The target was a rhodanese-like domain-containing protein from Sporichthya, possibly a single domain of it, and the binder was an antibody Fv.

Target sequence: MTVTAVSPCLGFDLDAPVLSLSRSALLEAQARGAVVLDTRDAERFAAGHWPGSVNIALDGPFALQATLAFCGNAEIALICDPGTEVEARNQLGGLGLHRVCGVLAGGLGPLDAHRLVTGLANESARTA

Starting design: VH: QVQLQQSGADLVRPGASVKLSCTASGFTLTDHRMHWVKQRPEQGLEWIGRIYPLVGSTKYAPKFQDKATLTADTSSNTAYLQLSSLTSEDTAVYYCGRLRYRDSWGQGTTLTVSS VL: DIVMTQSQKLMSTSVGDRVSITCKASQIIILNVAWYQQKPGQSPKPLIYLISARYTGVPDRFTGSGSGTDFTLTINNVQSDDLADYFCLQRESRPKTFGAGTKLELK

Co-folded model of the target and the binder:
């Protein structure tokens, strides 16, 4: 008798690391239409974020908000707090969002300050 | 081999404060949201809150906002739960844990508040 | 707060049976439902996360299912080692909330 085991989150290793992206690789992904998804808390996003990025806090109702924000073929590049990358990828994968191309290496840091946008404007990228 | 080693059982008087510890081995505490959970003998499990030591962030369930204080010492790889103004309702087993895709729990600390 | 209701506090079963433990949420949960097993004197042991994904090392006779507000842990071919308390947990919104538990015991 064949026993069919239920694989976690449809066909990928939930323990695998998320591919790290250099700043230039992130810009290239964004230029080709990937949505840059920033999973940090809203306060830190408002204090400084990657231009054109979308904020959905991982520590909030992430699954609901991601379901409302993306269709299943969206390409997504992540910005995460360090150590949260796999959880973010896994939740997206559980929602059918399998085109996560990577995560910004080391997250946002002080050396990114020259490229960040500040303030309340969370500009949802119409085409991102 | 991930382990969360919690401090031993404690017996305290009402009105006092207590600080429970949770020391991680096999992973670096800084990179993880660490959760605390209360279990009373005849009730279910209650989420107290979590700490994210990398950014110094804490979040609490509303009923524990004025009862619990979460801290961490990254140099000793240890998270702490401080409970203040103890009453008999605080008598419980307290667990620390990672509540995520790599879920792991400490062995629990029994706190008894004697009236 | 999302209330997780396990309406059956106690279920009696026999070795070899199929048992379904239910958990109803007071609000829609998209994905973040987990199931735990707890034996007396032990910490909770994770079984299922993301509704249906088994943690490494959990036997395939444990399956999770559900959507919306209704979630189920199914234990096929119950073994004596499976006699324990079972809790659901929602991790979708703060505060994280547990069901009150279902005790599984032998008839």
């Amino acid at each position: 008798m064949t026993v069919t085991a239920v694989s976690p989150c449809l066909g990928f290793d939930l323990d695998a690391p998320v591919l790290s992206l250099s700043r230039s690789a992130l810009l290239e992904a964004q230029a080709r239409g990937a949505v840059v998804l920033d999973t940090r808390d809203a306060e830190r996003f408002a204090a400084g974020h990657w231009p054109g990025s979308v904020n959905i806090a991982l520590d909030g109702p992430f699954a609901l908000q991601a379901t409302l924000a993306f269709c299943g073929n969206a390409e997504i590049a992540l910005i995460c707090d360090p150590g949260t990358e796999v959880e973010a990828r896994n939740q997206l994968g559980g929602l059918g969002l399998h085109r996560v191309c990577g995560v910004l290496a080391g997250g946002l840091g002080p050396l990114d300050a020259h490229r960040l946008v500040t303030g309340l404007a969370n500009e949802s990228a119409r085409t991102a | 081999q991930v382990q969360l080693q919690q401090s031993g059982a404690d017996l305290v008087r009402p009105g006092a404060s207590v600080k429970l510890s949770c020391t991680a081995s096999g992973f670096t505490l800084t990179d993880h949201r660490m959760h605390w959970v209360k279990q009373r003998p005849e009730q279910g499990l209650e989420w107290i809150g979590r700490i994210y030591p990398l950014v110094g962030s804490t979040k609490y369930a509303p009923k524990f906002q004025d009862k619990a204080t979460l801290t961490a010492d990254t140099s000793s790889n240890t998270a702490y739960l401080q409970l203040s103004s103890l009453t008999s309702e605080d008598t419980a087993v307290y667990y620390c844990g990672r509540l995520r895709y790599r879920d792991s729990w400490g062995q629990g600390t029994t706190l008894t508040v004697s009236s | 707060d999302i209330v997780m209701t396990q309406s059956q506090k106690l279920m009696s079963t026999s070795v070899g049976d199929r048992v379904s433990i239910t958990c109803k949420a007071s609000q829609i949960i998209i994905l973040n439902v987990a199931w735990y097993q707890q034996k007396p004197g032990q910490s909770p042991k994770p079984l299922i996360y993301l509704i249906s994904a088994r943690y490494t090392g959990v036997p395939d006779r444990f399956t999770g299912s559900g959507s919306g507000t209704d979630f189920t842990l199914t234990i096929n071919n119950v073994q004596s080692d499976d006699l324990a308390d079972y809790f659901c947990l929602q991790r979708e919104s703060r505060p994280k909330t547990f069901g009150a538990g279902t005790k599984l015991e032998l008839k």

The site combined loops bearing Asp15, Asp59 and Asp81 with helices bearing Ala63, Leu64 and the stretch from Thr84 to Leu95. Target residues are unprefixed, while H: and L: mark the binder's heavy and light chains, each numbered sequentially rather than by an antibody scheme. All structures and effects were computed, and nothing was measured in the laboratory.

At the start, H:Arg33, H:Arg50 and L:Arg94 formed salt bridges with Asp59. H:Tyr52 lay against Asp81, and H:Tyr101 against Asp15, Val86 and Glu87. In CDR-L1, L:Ile30 and L:Leu31 covered helical surface, and L:Asn32 hydrogen-bonded to Gln91. Each design was compared with the best so far, termed the parent sequence.

The first design, H:Y101F + H:R102E in CDR-H3, was predicted to be neutral and was not kept. Phenylalanine retained the packing against Val86 and Glu87 but lost Asp15, and neither residue at H:102 contacted the target steadily. The tyrosine hydroxyl appeared dispensable in this setting.

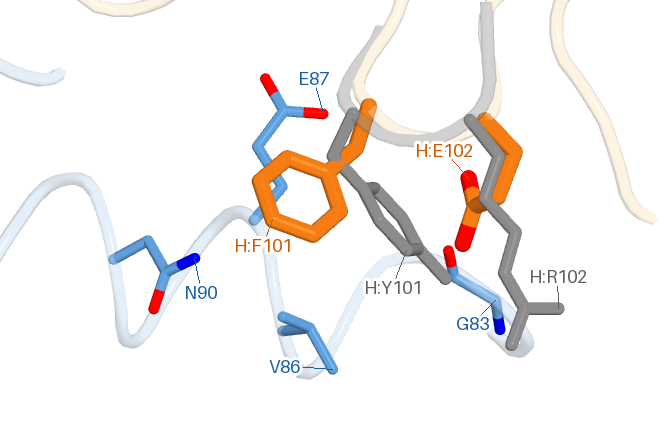
H:Y101F + H:R102E near Val86 and Glu87, with the parent overlaid on the variant's pose, old side chains in gray, new ones in orange and target residues in blue. The close-ups each come from a single predicted structure, whose polar contacts are dashed; only those that persist from model to model count as bonds in the text.

H:R33Y, in CDR-H1, ranked higher and became the parent sequence. Tyrosine gave up the salt bridge to Asp59 but still packed against it, and also reached Thr84. Nearby, H:Arg50 settled against Asp59, H:Val55 met Arg44, and H:Ser57 hydrogen-bonded to Asp41. With other arginines already serving Asp59, an aromatic ring was probably more useful here than further positive charge.

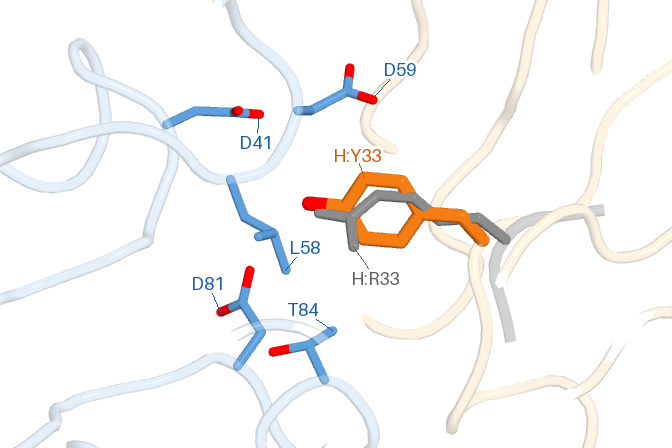
H:R33Y among Asp41, Asp59, Asp81 and Thr84.

L:R94P, in CDR-L3, ranked level with the parent sequence, which was retained. Arginine's salt bridge and hydrogen bond to Asp59 gave way to proline packing against Gly60. H:Lys59 took up a hydrogen bond to the Asp59 backbone, which may have offset the loss.

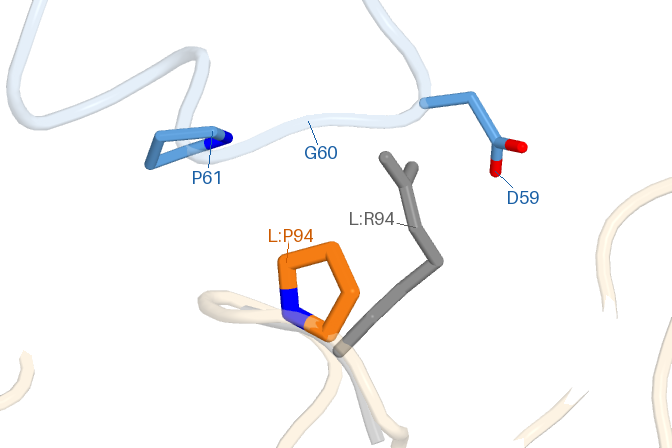
L:R94P beside Asp59, Gly60 and Pro61.

The combination H:V55T + H:Y101N + L:R94P was also neutral in the prediction and was set aside. Threonine preserved valine's contact with Arg44, whereas asparagine kept only the packing against Glu87, losing Val86 and the backbone hydrogen bond. Proline again met Gly60, and H:Lys59 formed a salt bridge with Asp59, suggesting that this aspartate could exchange partners.

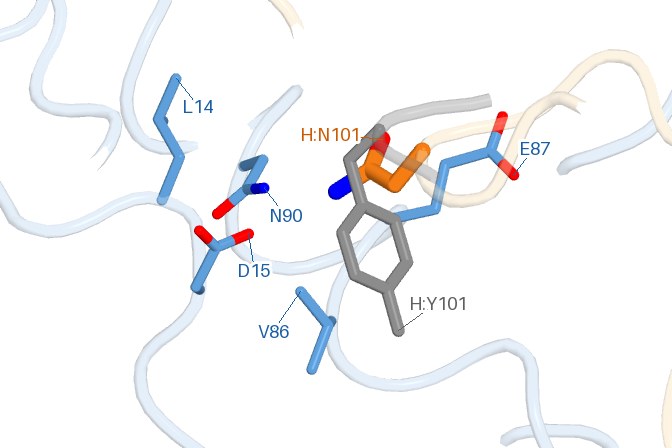
H:Y101N with Asp15, Val86, Glu87 and Asn90.

H:V55T + L:K96H came out ahead in the prediction, and both edits were carried forward. H:Thr55 lost the Arg44 contact, and L:His96 made no steady contact where lysine had grazed Asp59. Contacts with Asp41 also disappeared, so the interface offered no evident explanation. The threonine had already appeared in a neutral design, but with different partners, and neither edit could be credited alone.

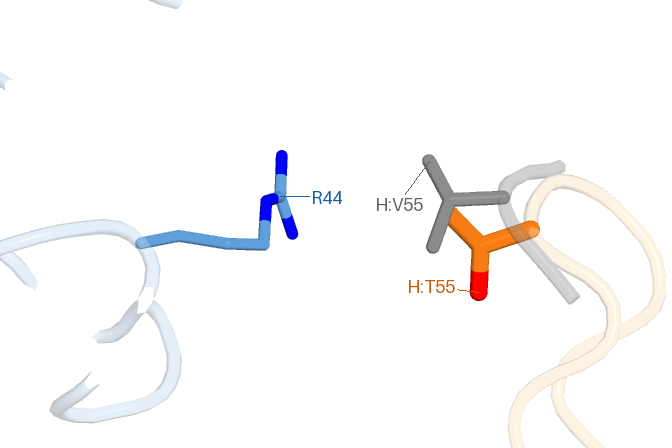
H:V55T relative to Arg44.

For H:R100Y + H:Y101D, the predicted effect was negative, and the pair was discarded. H:Tyr100 still packed against Glu87 but lacked arginine's salt bridge. H:Asp101 preserved the contacts of the tyrosine it replaced while bringing a carboxylate close to that of Glu87. Repulsion between them was a plausible cause, although the two edits were not separated.

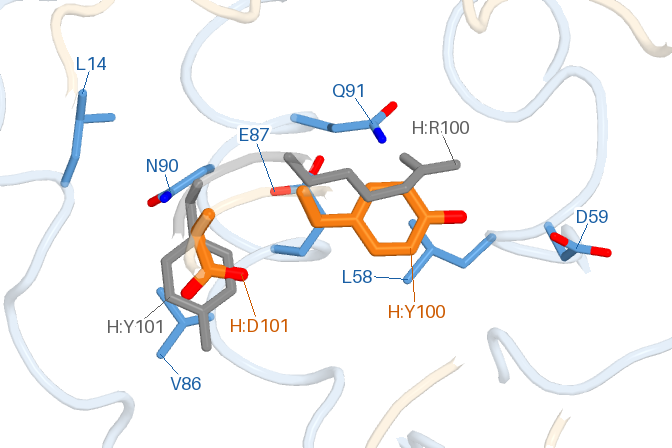
H:R100Y + H:Y101D around Val86, Glu87, Asn90 and Gln91.

H:D31F + L:N32Y ranked lower and was dropped. Phenylalanine packed against Pro82, which aspartate had only brushed. L:Tyr32 maintained the hydrogen bond to Gln91, added another to the Ala63 backbone, and lay against both residues. These richer contacts did not explain the decline, and they showed that a design could touch more of the target without ranking higher.

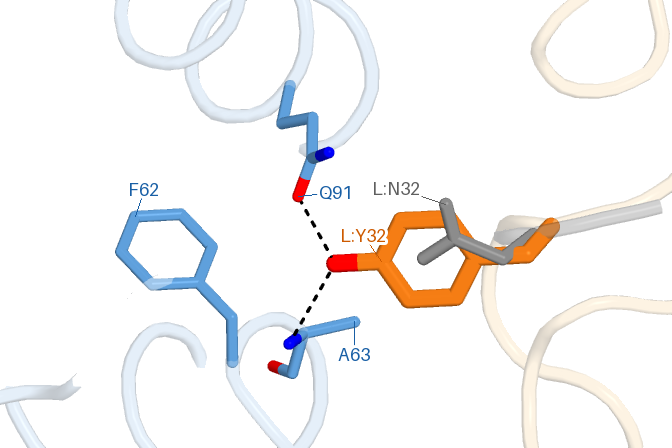
L:N32Y near Phe62, Ala63 and Gln91.

H:R100K + H:Y101I left the prediction essentially unchanged, and the parent sequence stood. Lysine rested against Glu87 without arginine's salt bridge. Isoleucine exchanged packing against Val86 and Glu87 for Ala5, while its backbone still hydrogen-bonded to Glu87. The framework residue L:Tyr49 gained packing and a hydrogen bond with Glu87, perhaps making the salt bridge unnecessary.

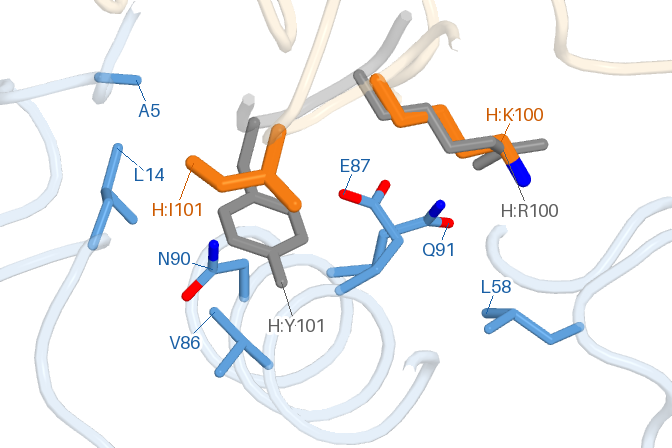
H:R100K + H:Y101I with Ala5, Val86 and Glu87.

H:Y101W + L:I28L was predicted to be neutral and was not adopted. Tryptophan kept the packing against Val86 and Glu87 and reached Asp15, gaining a hydrogen bond there but losing the backbone bond to Glu87. Position L:28 had no steady contact before or after. The larger ring seemed to redistribute interactions with little net benefit.

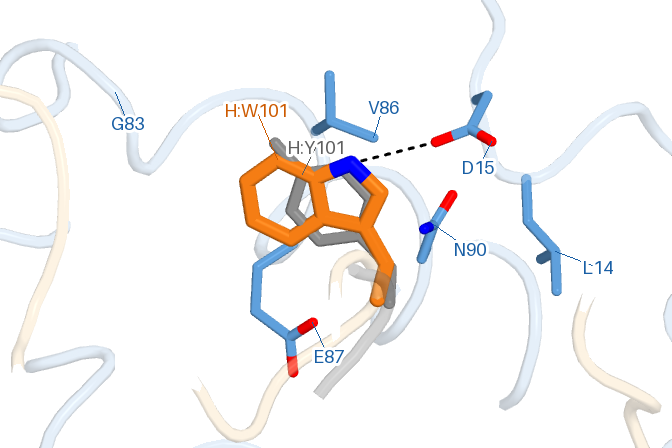
H:Y101W beside Asp15, Val86 and Glu87.

H:R100E + L:L31R + L:E92S was predicted to be strongly deleterious and was rejected. In the parent sequence, H:Arg100 paired with Glu87, L:Leu31 covered Gln91, Gly94 and Leu95, and L:Glu92 skirted the region from Gly60 to Leu64. The variant could not be placed reliably on the target, leaving its contacts unknown. A charged arginine may have suited leucine's largely nonpolar patch poorly, but any of the edits could have contributed.

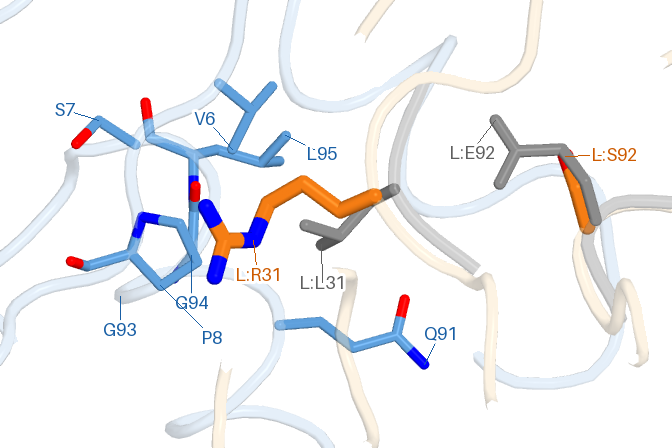
L:L31R + L:E92S, with the variant overlaid on the parent's pose and Gln91, Gly94 and Leu95 drawn.

H:Y52W, in CDR-H2, ranked about the same as the parent sequence and was not kept. Tryptophan stayed against Asp81 and added Thr84, but tyrosine's hydrogen bond to the Pro82 backbone was lost, as was the contact of H:Leu54 with Pro82. The gains and losses may have cancelled.

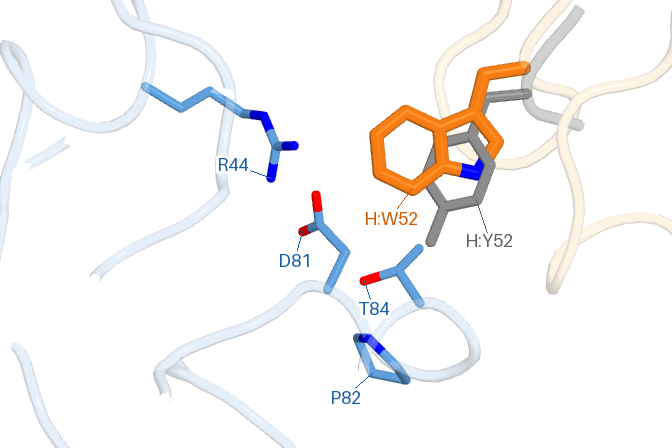
H:Y52W among Asp81, Pro82 and Thr84.

H:L54G + H:R100D + L:Y55F was predicted to strengthen binding and became the parent sequence. Glycine removed leucine's contact with Pro82, aspartate packed against Glu87 without the former salt bridge, and L:55 remained without steady contact. The gains appeared elsewhere: H:Arg50 packed against Asp59, H:Tyr52 reached Thr84, and L:Tyr49 hydrogen-bonded to Glu87. Smaller side chains may have let neighbouring residues settle, though no edit was isolated. An acid at H:100 was evidently tolerable despite the nearby glutamate.

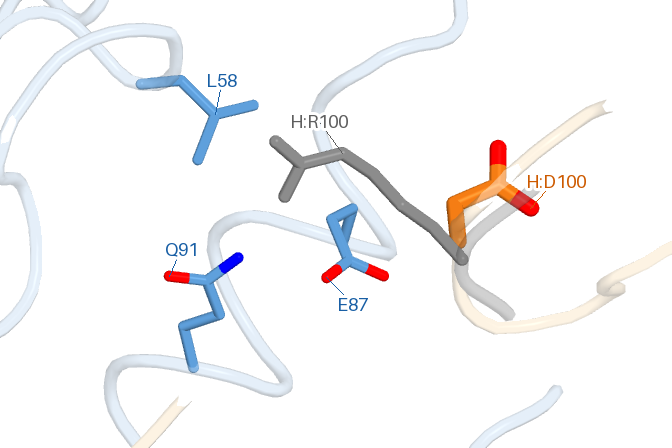
H:R100D near Leu58, Glu87 and Gln91.

H:D100N + L:I30E had no appreciable predicted effect, so the parent sequence remained. Asparagine only grazed Glu87, where aspartate had packed, suggesting that negative charge at H:100 was not required. L:Glu30 lay against Ala63 and Leu64 as isoleucine had, possibly through the methylene groups of its side chain.

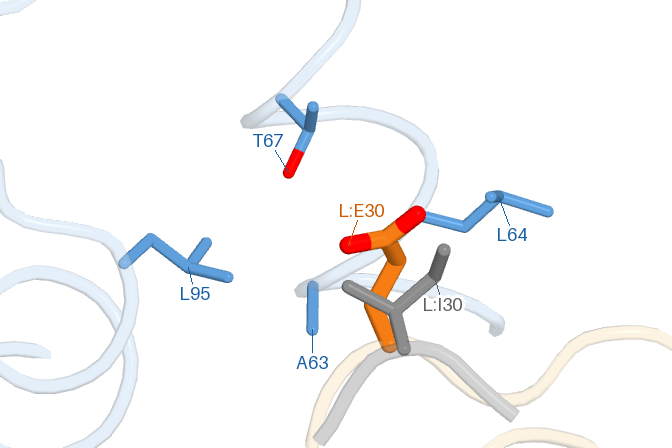
L:I30E beside Ala63, Leu64 and Thr67.

L:I30V + L:R94Y came out level in the prediction and was not carried forward. The shorter valine still reached Ala63 and Leu64. Tyrosine replaced arginine's interactions at Asp59 with packing and a side-chain hydrogen bond, while H:Arg50 lost its packing there. As with proline, positive charge at L:94 appeared optional.

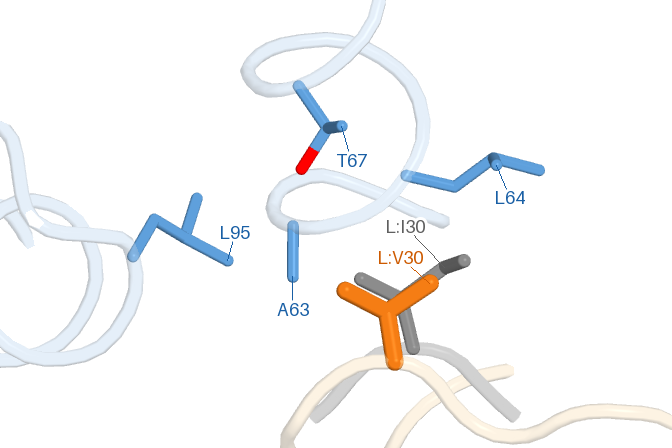
L:I30V with Ala63, Leu64, Thr67 and Leu95.

H:D31E was predicted to be neutral and was set aside. Lengthening the acidic side chain moved its contact from Gly83 to Pro82, and L:Tyr49 lost its packing against Leu14. This target loop seemed to accept either acid.

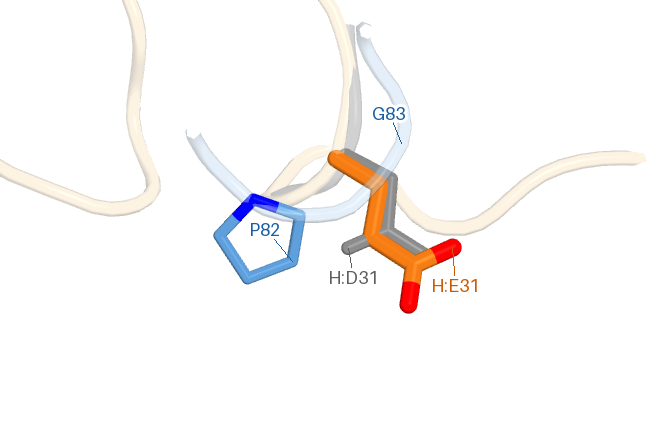
H:D31E next to Pro82 and Gly83.

H:D31N + L:I30R + L:Y49H came out far behind in the prediction and was rejected. The Fv adopted a different pose. L:Arg30 left the Ala63 and Leu64 patch for Pro82 and the backbone of Gly106 and Leu108, while H:Asn31 left Gly83 and only brushed Leu120 and Glu123. L:His49 lost tyrosine's interactions with Leu14, Glu87 and Asn90, merely grazing Ala47 and Thr118. Removing that tyrosine may have destabilized the original pose, but the other edits could not be excluded.

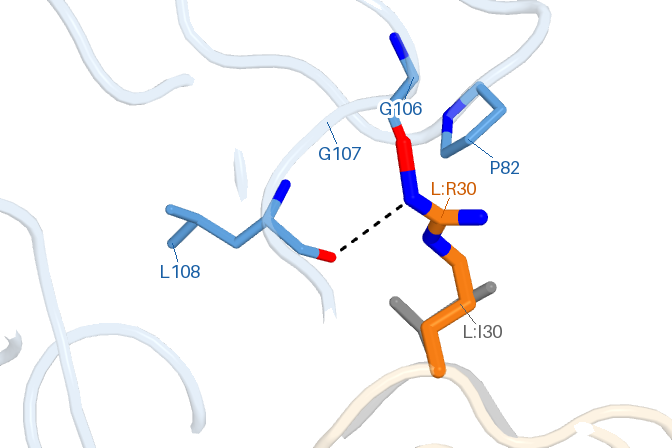
L:I30R near Pro82, Gly106 and Leu108, with the parent overlaid on the variant's pose.

The best design overall carried H:R33Y + H:L54G + H:V55T + H:R100D + L:Y55F + L:K96H. It ranked far higher than the starting design, and its interface was predicted with confidence.

Final design: VH: QVQLQQSGADLVRPGASVKLSCTASGFTLTDHYMHWVKQRPEQGLEWIGRIYPGTGSTKYAPKFQDKATLTADTSSNTAYLQLSSLTSEDTAVYYCGRLDYRDSWGQGTTLTVSS VL: DIVMTQSQKLMSTSVGDRVSITCKASQIIILNVAWYQQKPGQSPKPLIYLISARFTGVPDRFTGSGSGTDFTLTINNVQSDDLADYFCLQRESRPHTFGAGTKLELK

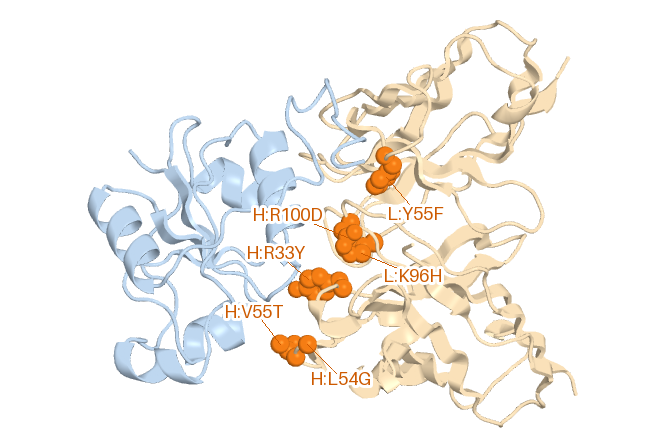
The whole final complex, with the target in pale blue, the binder in pale orange and side chains that differ from the start as orange spheres.

Taken together, the predictions favored a binder that met this acidic site with aromatic packing and hydrogen bonds as well as selected positive charges. Tyrosine at H:33, spanning Asp59 and Thr84, was the only gain traced to a single edit. Tyrosine or tryptophan suited H:52 beside Asp81. H:Arg50 and L:Arg94 paired with Asp59, and H:Arg102 with Asp15, although L:94 also accepted proline or tyrosine, and H:102 had accepted glutamate in the starting background. Along the helices, the favored interface retained an aliphatic residue at L:30, where glutamate was also tolerated, leucine at L:31, the small polar asparagine at L:32 and tyrosine at L:49. Near Glu87, H:101 accepted varied uncharged side chains, and H:100 needed no salt bridge.

The predictions disfavored designs with aspartate at H:101 beside tyrosine at H:100, or with bulky aromatics at both H:31 and L:32. The largest losses came in designs that included arginine at L:31, or arginine at L:30 with replacement of L:Tyr49. Because each loss involved several edits, these cautions applied most firmly to the combinations tried.